Target, a DUF411 domain-containing protein from Hyphomicrobiales: MSVYKTPWCGCCEAWVEAMKDAGYAVTVQDLEDLTQIKKQAEVSPDLEGCHTAVLDGERQYVLEGHVPLDAIDKLLREEPDMRGIAAPGMPAGSLGMGDDSDAEYNVYAFTGSSADTPQLFYQAGRD

Starting antibody Fv: VH: EVKLEESGGGLVQPGGSMKLSCVASGFDLKYAEVNWVRQSPEKGLEWVAEIAFGSKKPVTYYAESVKGRFTISSDKSKRSVYLQMNNLRAEDTGIYFCSLNKNGEDYWGQGTLVTVSS VL: QAVVTQESALTTSPGETVTLTCRSSTGAVTNLHFANWVQEKPDHLFTGLIGGTSNRTPGVPARFSGSLIGDKAALTITGAQTDDEAIYFCALRYKGSWVFGGGTKLTVL

Co-folded model of the target and the binder:
Amino acid sequence: MSVYKTPWCGCCEAWVEAMKDAGYAVTVQDLEDLTQIKKQAEVSPDLEGCHTAVLDGERQYVLEGHVPLDAIDKLLREEPDMRGIAAPGMPAGSLGMGDDSDAEYNVYAFTGSSADTPQLFYQAGRD
Amino acid sequence: EVKLEESGGGLVQPGGSMKLSCVASGFDLKYAEVNWVRQSPEKGLEWVAEIAFGSKKPVTYYAESVKGRFTISSDKSKRSVYLQMNNLRAEDTGIYFCSLNKNGEDYWGQGTLVTVSS
Amino acid sequence: QAVVTQESALTTSPGETVTLTCRSSTGAVTNLHFANWVQEKPDHLFTGLIGGTSNRTPGVPARFSGSLIGDKAALTITGAQTDDEAIYFCALRYKGSWVFGGGTKLTVL
Repeated sequence: MSVYKTPWCGCCEAWVEAMKDAGYAVTVQDLEDLTQIKKQAEVSPDLEGCHTAVLDGERQYVLEGHVPLDAIDKLLREEPDMRGIAAPGMPAGSLGMGDDSDAEYNVYAFTGSSADTPQLFYQAGRD
Repeated sequence: EVKLEESGGGLVQPGGSMKLSCVASGFDLKYAEVNWVRQSPEKGLEWVAEIAFGSKKPVTYYAESVKGRFTISSDKSKRSVYLQMNNLRAEDTGIYFCSLNKNGEDYWGQGTLVTVSS
Repeated sequence: QAVVTQESALTTSPGETVTLTCRSSTGAVTNLHFANWVQEKPDHLFTGLIGGTSNRTPGVPARFSGSLIGDKAALTITGAQTDDEAIYFCALRYKGSWVFGGGTKLTVL
């Protein structure tokens, strides 16, 4: 997993540590400007989080923002025909943002095309 | 309860030096961003310096107006952040606040007054 | 250097909803600007309200909310109270720096 973040983002580092604790091999690149990485990852402005990760496997997926482990597990299990998943912004209590299992927020799947509406993929804090 | 307490302000002549302290209680500095921000009647709120804590050595940033004169540092065992101010100018006069950001939460201290005057 | 612009003054009434905005001279405000909102009351009493665009600091009343609206960061007070009369500053994160707005004086009449 390659993670692109700014050098000053503490919540991004907390998310990276959670990925390592879950067993992912993580490579971090500190960049002061993430504009080009987010363009290459095809993340629309309304989906942007504070960091962008690229999960390499048989199929490459973008993980945008504070996506929870259960959403990543679902992504790898279902292998949808999508560019990736996003938790927009920095949802309170999300993974790396205090990690509250009761925090409610949505994770969206996206294609990278501006013509396609992002689809609800996972609802954190539900069941 | 998170509390930030600044200290070390006072009166100093131009060209002088001063060291400010910010003590954080009830809070772990890991993954936090601590900032010095000053307030003056002429400029309102002005960001001065930042120290960002992560899993590695802290990263520091400075406003252009203070680069080369001010140094931000920390002592993790005392949960303290410091601002060493050298070659002080009249325009450095103001109330200096420390602020702490972590998990999207934003905390401020009460401020310490710095007056740079002949 | 980037300039952060806020309304200089707004007036509202108790029970009304009011929205304060925060604009960047460099373009649209995004979540990577980590918009922060801070309340100032006399004498120089600062209280952090919102960090990271929308995260309410513990102890801050639920009537305060942060968001992105159009190209701006926004602070919304839903059901304003007379003790919400204060000066509200926003701050935006840029490459290696923070920039504060000039503050909005909110009057509640």

The site centered on the target's W8–C9 loop and the helix running through G10, E13, A14 and E17, with neighboring loops supplying E32, E48–C50, G89–A92 and G96–G98. Antibody residues are marked VH or VL and numbered sequentially along each chain; unmarked residues belong to the target. All structures and binding outcomes here were computed, and none was measured. The starting Fv served as the first lead.

The first variant, VL N31Y, was computed to be strongly unfavorable. The asparagine, in CDR-L1, had hydrogen-bonded to the backbone of E48 and rested against G89. With tyrosine the model found no reliable binding arrangement, perhaps because so long a side chain did not fit beside these loops. The starting design was retained.

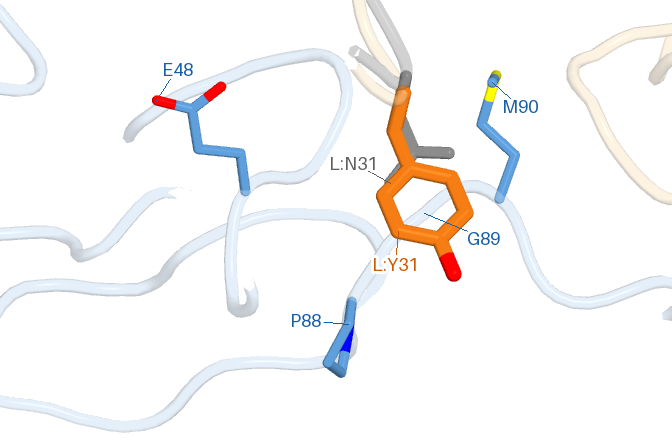
VL N31Y overlaid on the earlier pose near E48 and G89, with the old side chain gray, the new one orange and target residues blue. The close-ups each come from a single predicted structure, whose polar contacts are dashed; a bond that most other predictions lack is treated as absent in the text.

Combining VH S55D with VL N55Y made binding far less likely, by the model, and left the complex undefined. VH S55 in CDR-H2 had bonded through its backbone to E13, while VL N55 in CDR-L2 had bonded to the backbones of M90 and A92. Aspartate may have been repelled by E13, or tyrosine may have displaced the amide's bonds. Neither was kept.

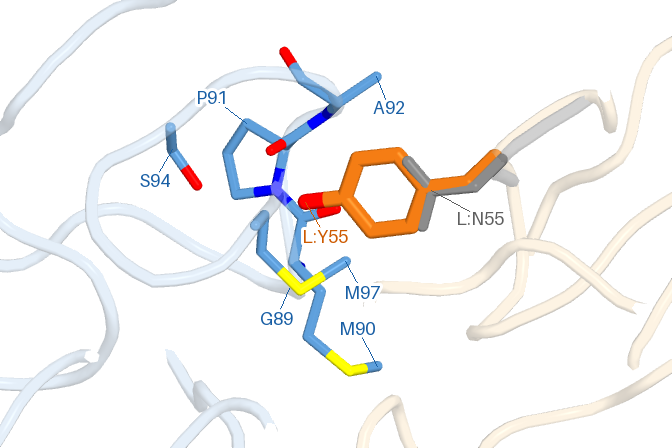
VL N55Y overlaid on the earlier pose near M90 and A92.

VL T30R with VL F34L left predicted binding about the same. In CDR-L1, arginine turned a marginal contact with E48 into a salt bridge, but leucine reached only M90, where phenylalanine had also covered C9 and C50. The gain and loss may have canceled, and the lead stood.

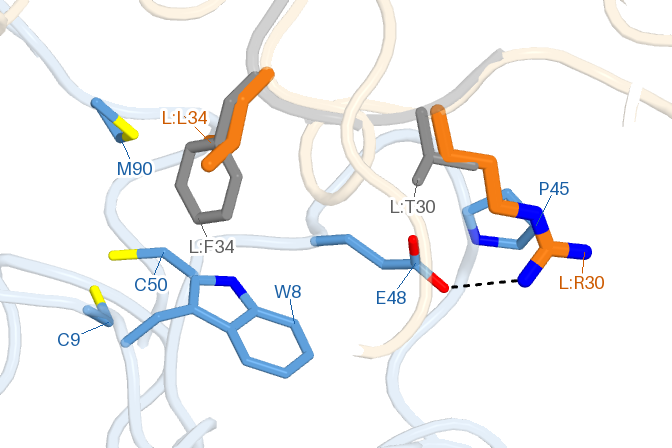
VL T30R and VL F34L with E48, C9, C50 and M90.

The variant carrying VH G104S and VL N31H was more likely to bind, by the model. Serine in CDR-H3 only grazed M90 and M97, much as glycine had grazed M97. Histidine stayed against G89 but gave up the bond to E48, and VL N55 lost its bond to A92. These contacts did not explain the gain, although they suggested that the E48 bond was dispensable. Both changes entered the current lead.

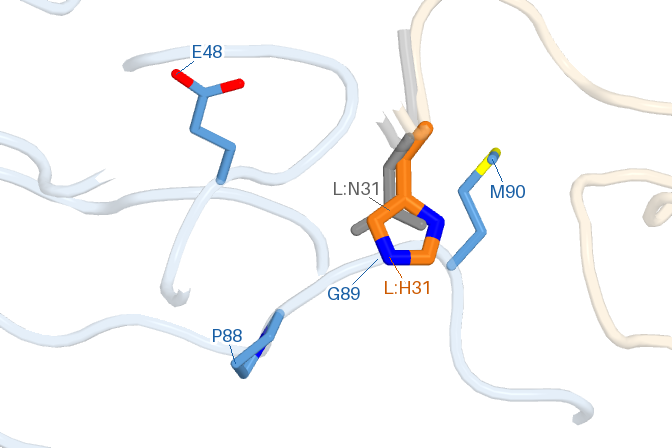
VL N31H beside E48 and G89.

VH G54D together with VL N55Y was computed to be highly unfavorable, yielding no dependable complex. The CDR-H2 glycine had lain at the edge of E13, so aspartate risked both crowding and charge repulsion. Tyrosine again removed the amide that bonded to the M90 backbone. The pair was discarded.

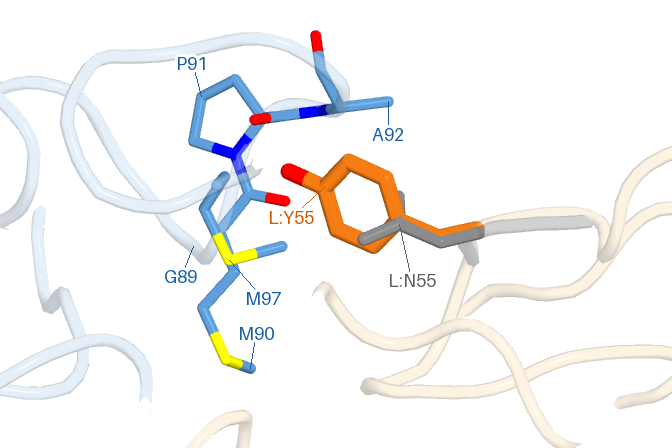
VL N55Y superimposed on the earlier pose beside M90 and A92.

With VH Y31D and VL R93M, the modeled likelihood of binding fell sharply. The CDR-H1 tyrosine had lain across E13, A14 and E17, and the CDR-L3 arginine against W8. No credible pose remained. Aspartate plausibly suited the acidic helix poorly, while methionine lacked the flat, charged group with which arginine can stack on tryptophan. The current lead was unchanged.

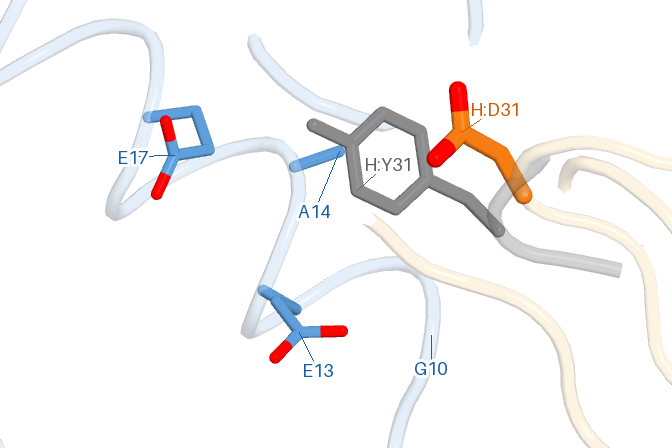
VH Y31D overlaid on the earlier pose near E13, A14 and E17.

Pairing VH S104E with VL N55L also made the Fv much less likely to bind, by the model, which could not place it with confidence. Glutamate introduced a charge where serine had skimmed the nonpolar M90 and M97. Leucine, though close to asparagine in size, could not supply its hydrogen bond to M90. Either might have been responsible, and both were dropped.

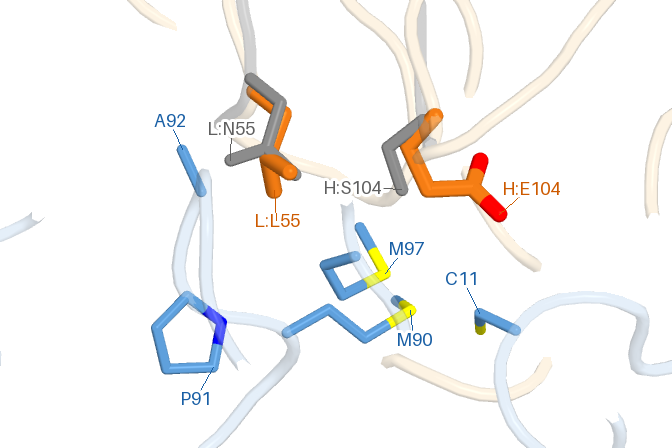
VH S104E and VL N55L near M90, A92 and M97.

The computation judged VH S55T plus VL R93G very unfavorable and gave no settled pose. The serine had bonded through its backbone to E13 and touched E17. Threonine added only a methyl group, whereas glycine removed the whole side chain that met W8, but their effects could not be separated. The current lead was retained.

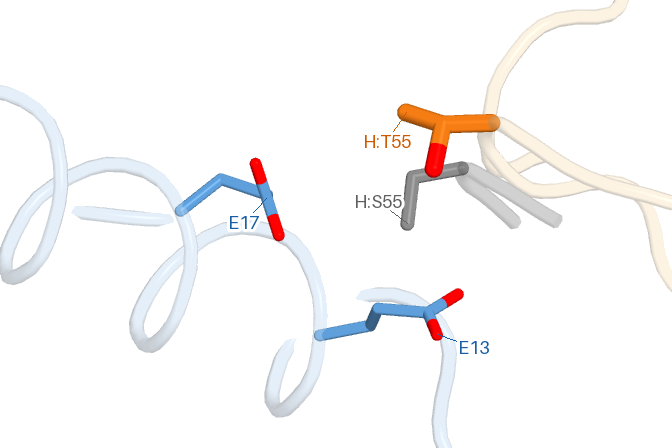
VH S55T placed on the earlier pose beside E13 and E17.

VH N103G with VL G52V was far less likely to bind, by the model. The CDR-H3 asparagine had contacted M97 and bonded to the G98 backbone, and the CDR-L2 glycine had just reached M90. The variant had no reliable pose, possibly because one change emptied a useful position or the other crowded a tight one. It was set aside.

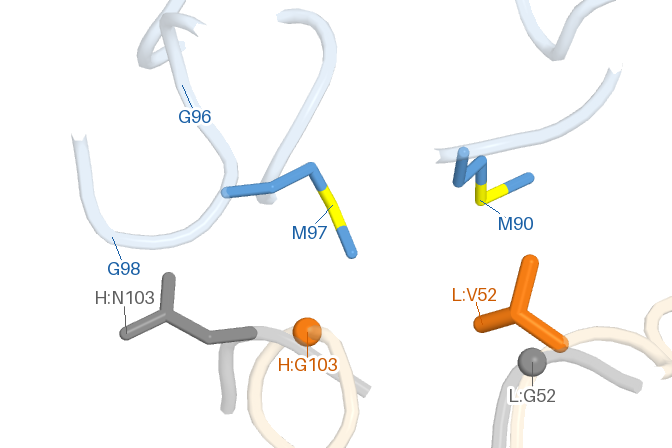
VH N103G and VL G52V near M90, M97 and G98.

Changes VH Y31L and VL R93K were computed to be markedly unfavorable together, leaving the binding mode uncertain. Leucine offered the helix at E13, A14 and E17 a branched surface in place of a flat ring. Lysine preserved the positive charge beside W8 but lacked arginine's planar end. Shape may have mattered at either position, and neither change was adopted.

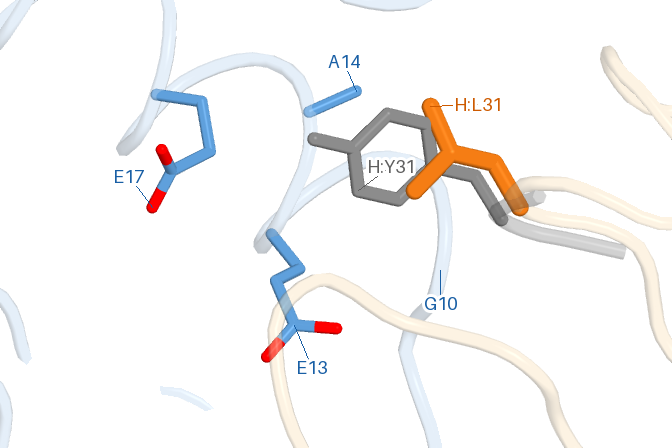
VH Y31L overlaid on the earlier pose along G10, E13, A14 and E17.

For VH S55K with VH N103E, the model indicated a much lower chance of binding and no trustworthy complex. Lysine replaced the serine beside E13 and E17, which might have attracted it, although K20 was also nearby. Glutamate replaced the neutral amide at M97 and G98 with a longer, charged group that could not normally donate a hydrogen bond. The lead remained as before.

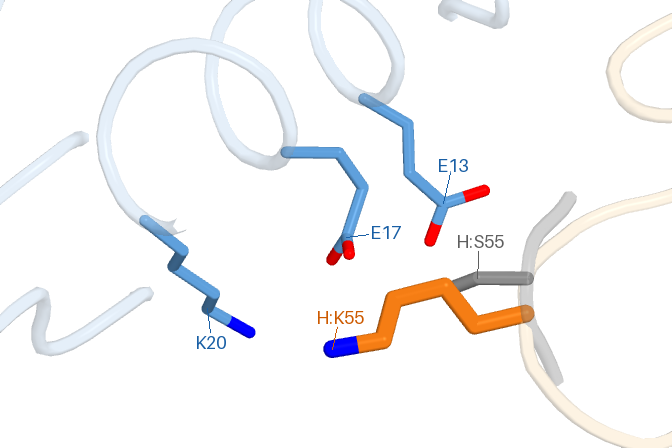
VH S55K superimposed on the earlier pose near E13, E17 and K20.

VH S104V combined with VL R93L proved strongly unfavorable in the computation, and no convincing pose emerged. Valine added branching where serine had lightly met M90 and M97, and leucine replaced the arginine against W8. Greater hydrophobicity was apparently not enough, and this variant went no further.

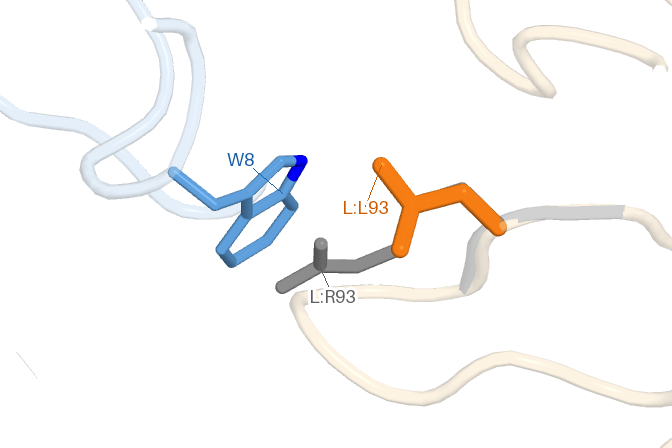
VL R93L placed on the earlier pose beside W8.

VL F34Y, made alone, was computed to be favorable. Tyrosine kept the ring's contacts with C50 and M90 but lost that with C9, and VL N55 no longer rested on A92. No new hydrogen bond appeared, so the contacts left the benefit of the added hydroxyl unexplained. The change was carried into the current lead.

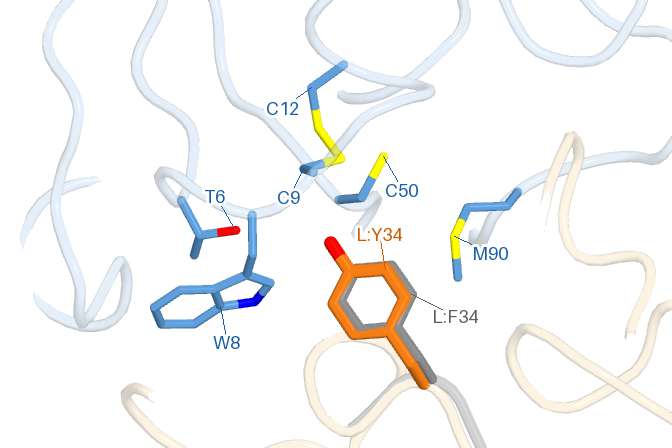
VL F34Y among W8, C9, C50 and M90.

Introducing VH E33L and VL R93N made binding much less likely, by the model, with no well-defined complex. The CDR-H1 glutamate had hydrogen-bonded to the G10 backbone, which a leucine side chain cannot do. Asparagine offered W8 a much shorter side chain than arginine had. Either loss could have mattered, and both changes were rejected.

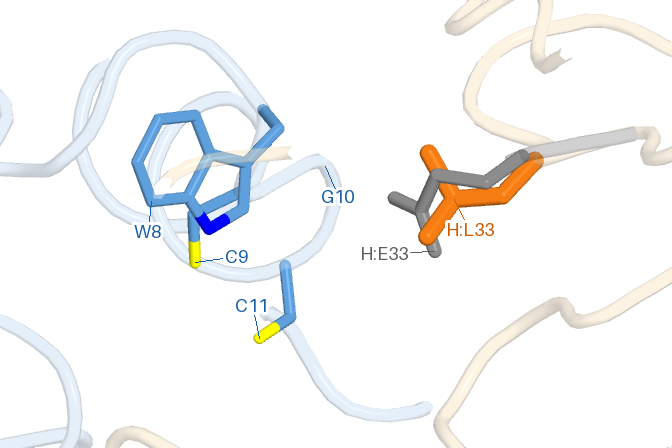
VH E33L overlaid on the earlier pose near C9 and G10.

VH S55R with VL N55M was computed to be very unfavorable. Where serine had hydrogen-bonded to E13 and touched E17, arginine formed a salt bridge with E13 and reached V16 and V28, but approached the like-charged K20. Methionine touched A92 without asparagine's bond to M90, and VH N103 lost its bond to G98. The repulsion and lost backbone bonds may have outweighed the salt bridge. The current lead stood.

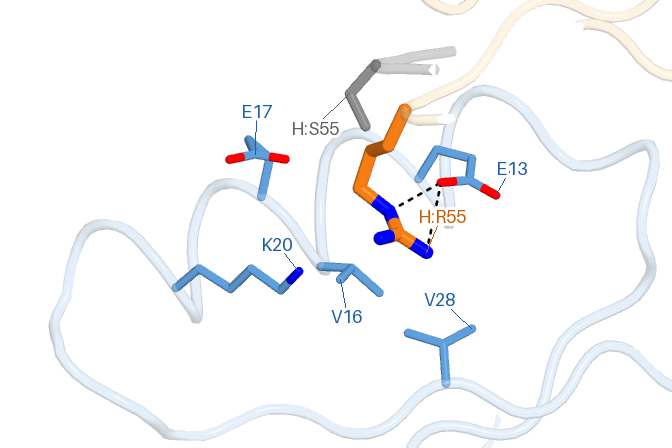
VH S55R among E13, V16, E17, K20 and V28.

The single change VL R93S was less likely to bind, by the model. Serine made no lasting contact with the target, and although VL K95 now touched W8 and VL N55 regained A92, these evidently did not compensate. This variant isolated the arginine and supported the inference that its contact with W8 was useful. Arginine was retained.

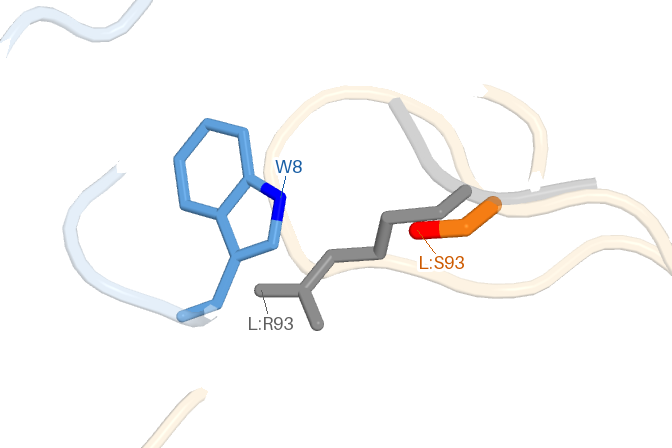
VL R93S beside W8.

VH Y31F together with VH A52S was computed to be favorable. Phenylalanine kept tyrosine's contacts with G10, E13 and A14 and also reached E17. In CDR-H2, alanine had only brushed W8, whereas serine lay against it and bonded to its backbone. VL N55 regained A92, while VH S55 left E13 and E17. The new bond and wider helix coverage may both have helped, and both changes were kept.

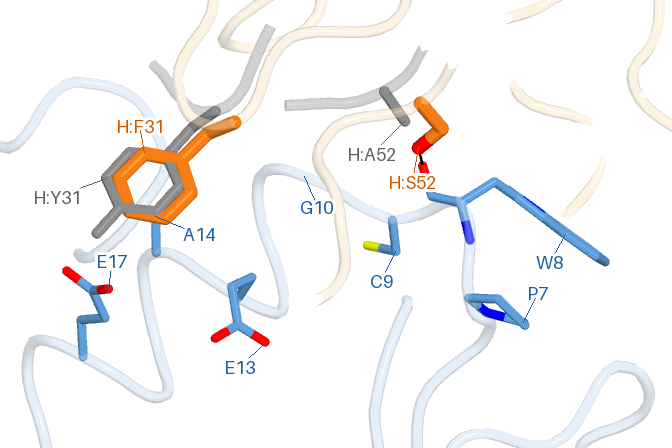
VH Y31F and VH A52S with W8, G10, E13, A14 and E17.

This variant was the best overall and far more likely to bind, by the model, than the starting Fv. It carried VH Y31F, A52S and G104S with VL N31H and F34Y, and its interface was predicted with confidence.

Final Fv: VH: EVKLEESGGGLVQPGGSMKLSCVASGFDLKFAEVNWVRQSPEKGLEWVAEISFGSKKPVTYYAESVKGRFTISSDKSKRSVYLQMNNLRAEDTGIYFCSLNKNSEDYWGQGTLVTVSS VL: QAVVTQESALTTSPGETVTLTCRSSTGAVTHLHYANWVQEKPDHLFTGLIGGTSNRTPGVPARFSGSLIGDKAALTITGAQTDDEAIYFCALRYKGSWVFGGGTKLTVL

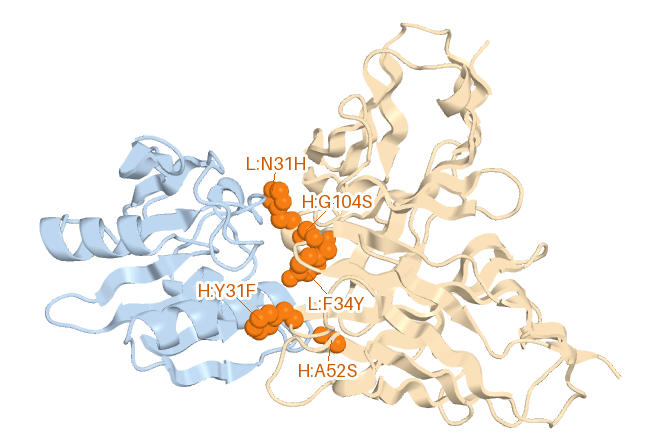
The final complex, with the target pale blue, the antibody pale orange and side chains that differ from the start as orange spheres.

The predictions favored surrounding W8 with arginine at VL 93, a small hydrogen-bonding serine at VH 52 and the framework tyrosine at VH 61. They favored aromatic rings at VH 31, along the helix, and at VL 34, over C50 and M90, where tyrosine outdid phenylalanine. At VL 31, histidine was accommodated against G89, while tyrosine fared badly.

The best design also matched exposed target backbone with polar side chains: VH E33 to G10, VH S55 to P7, VH N103 to G98 and VL N55 to M90. Salt bridges joined VH K30 to E17 and VL K95 to E32. The predictions argued against replacing VL R93 and, less firmly because the changes came in pairs, against removing those polar groups or adding bulk or charge at VH 54, 55 and 104. Overall, they favored flat rings and compact hydrogen-bonding side chains over added length or charge.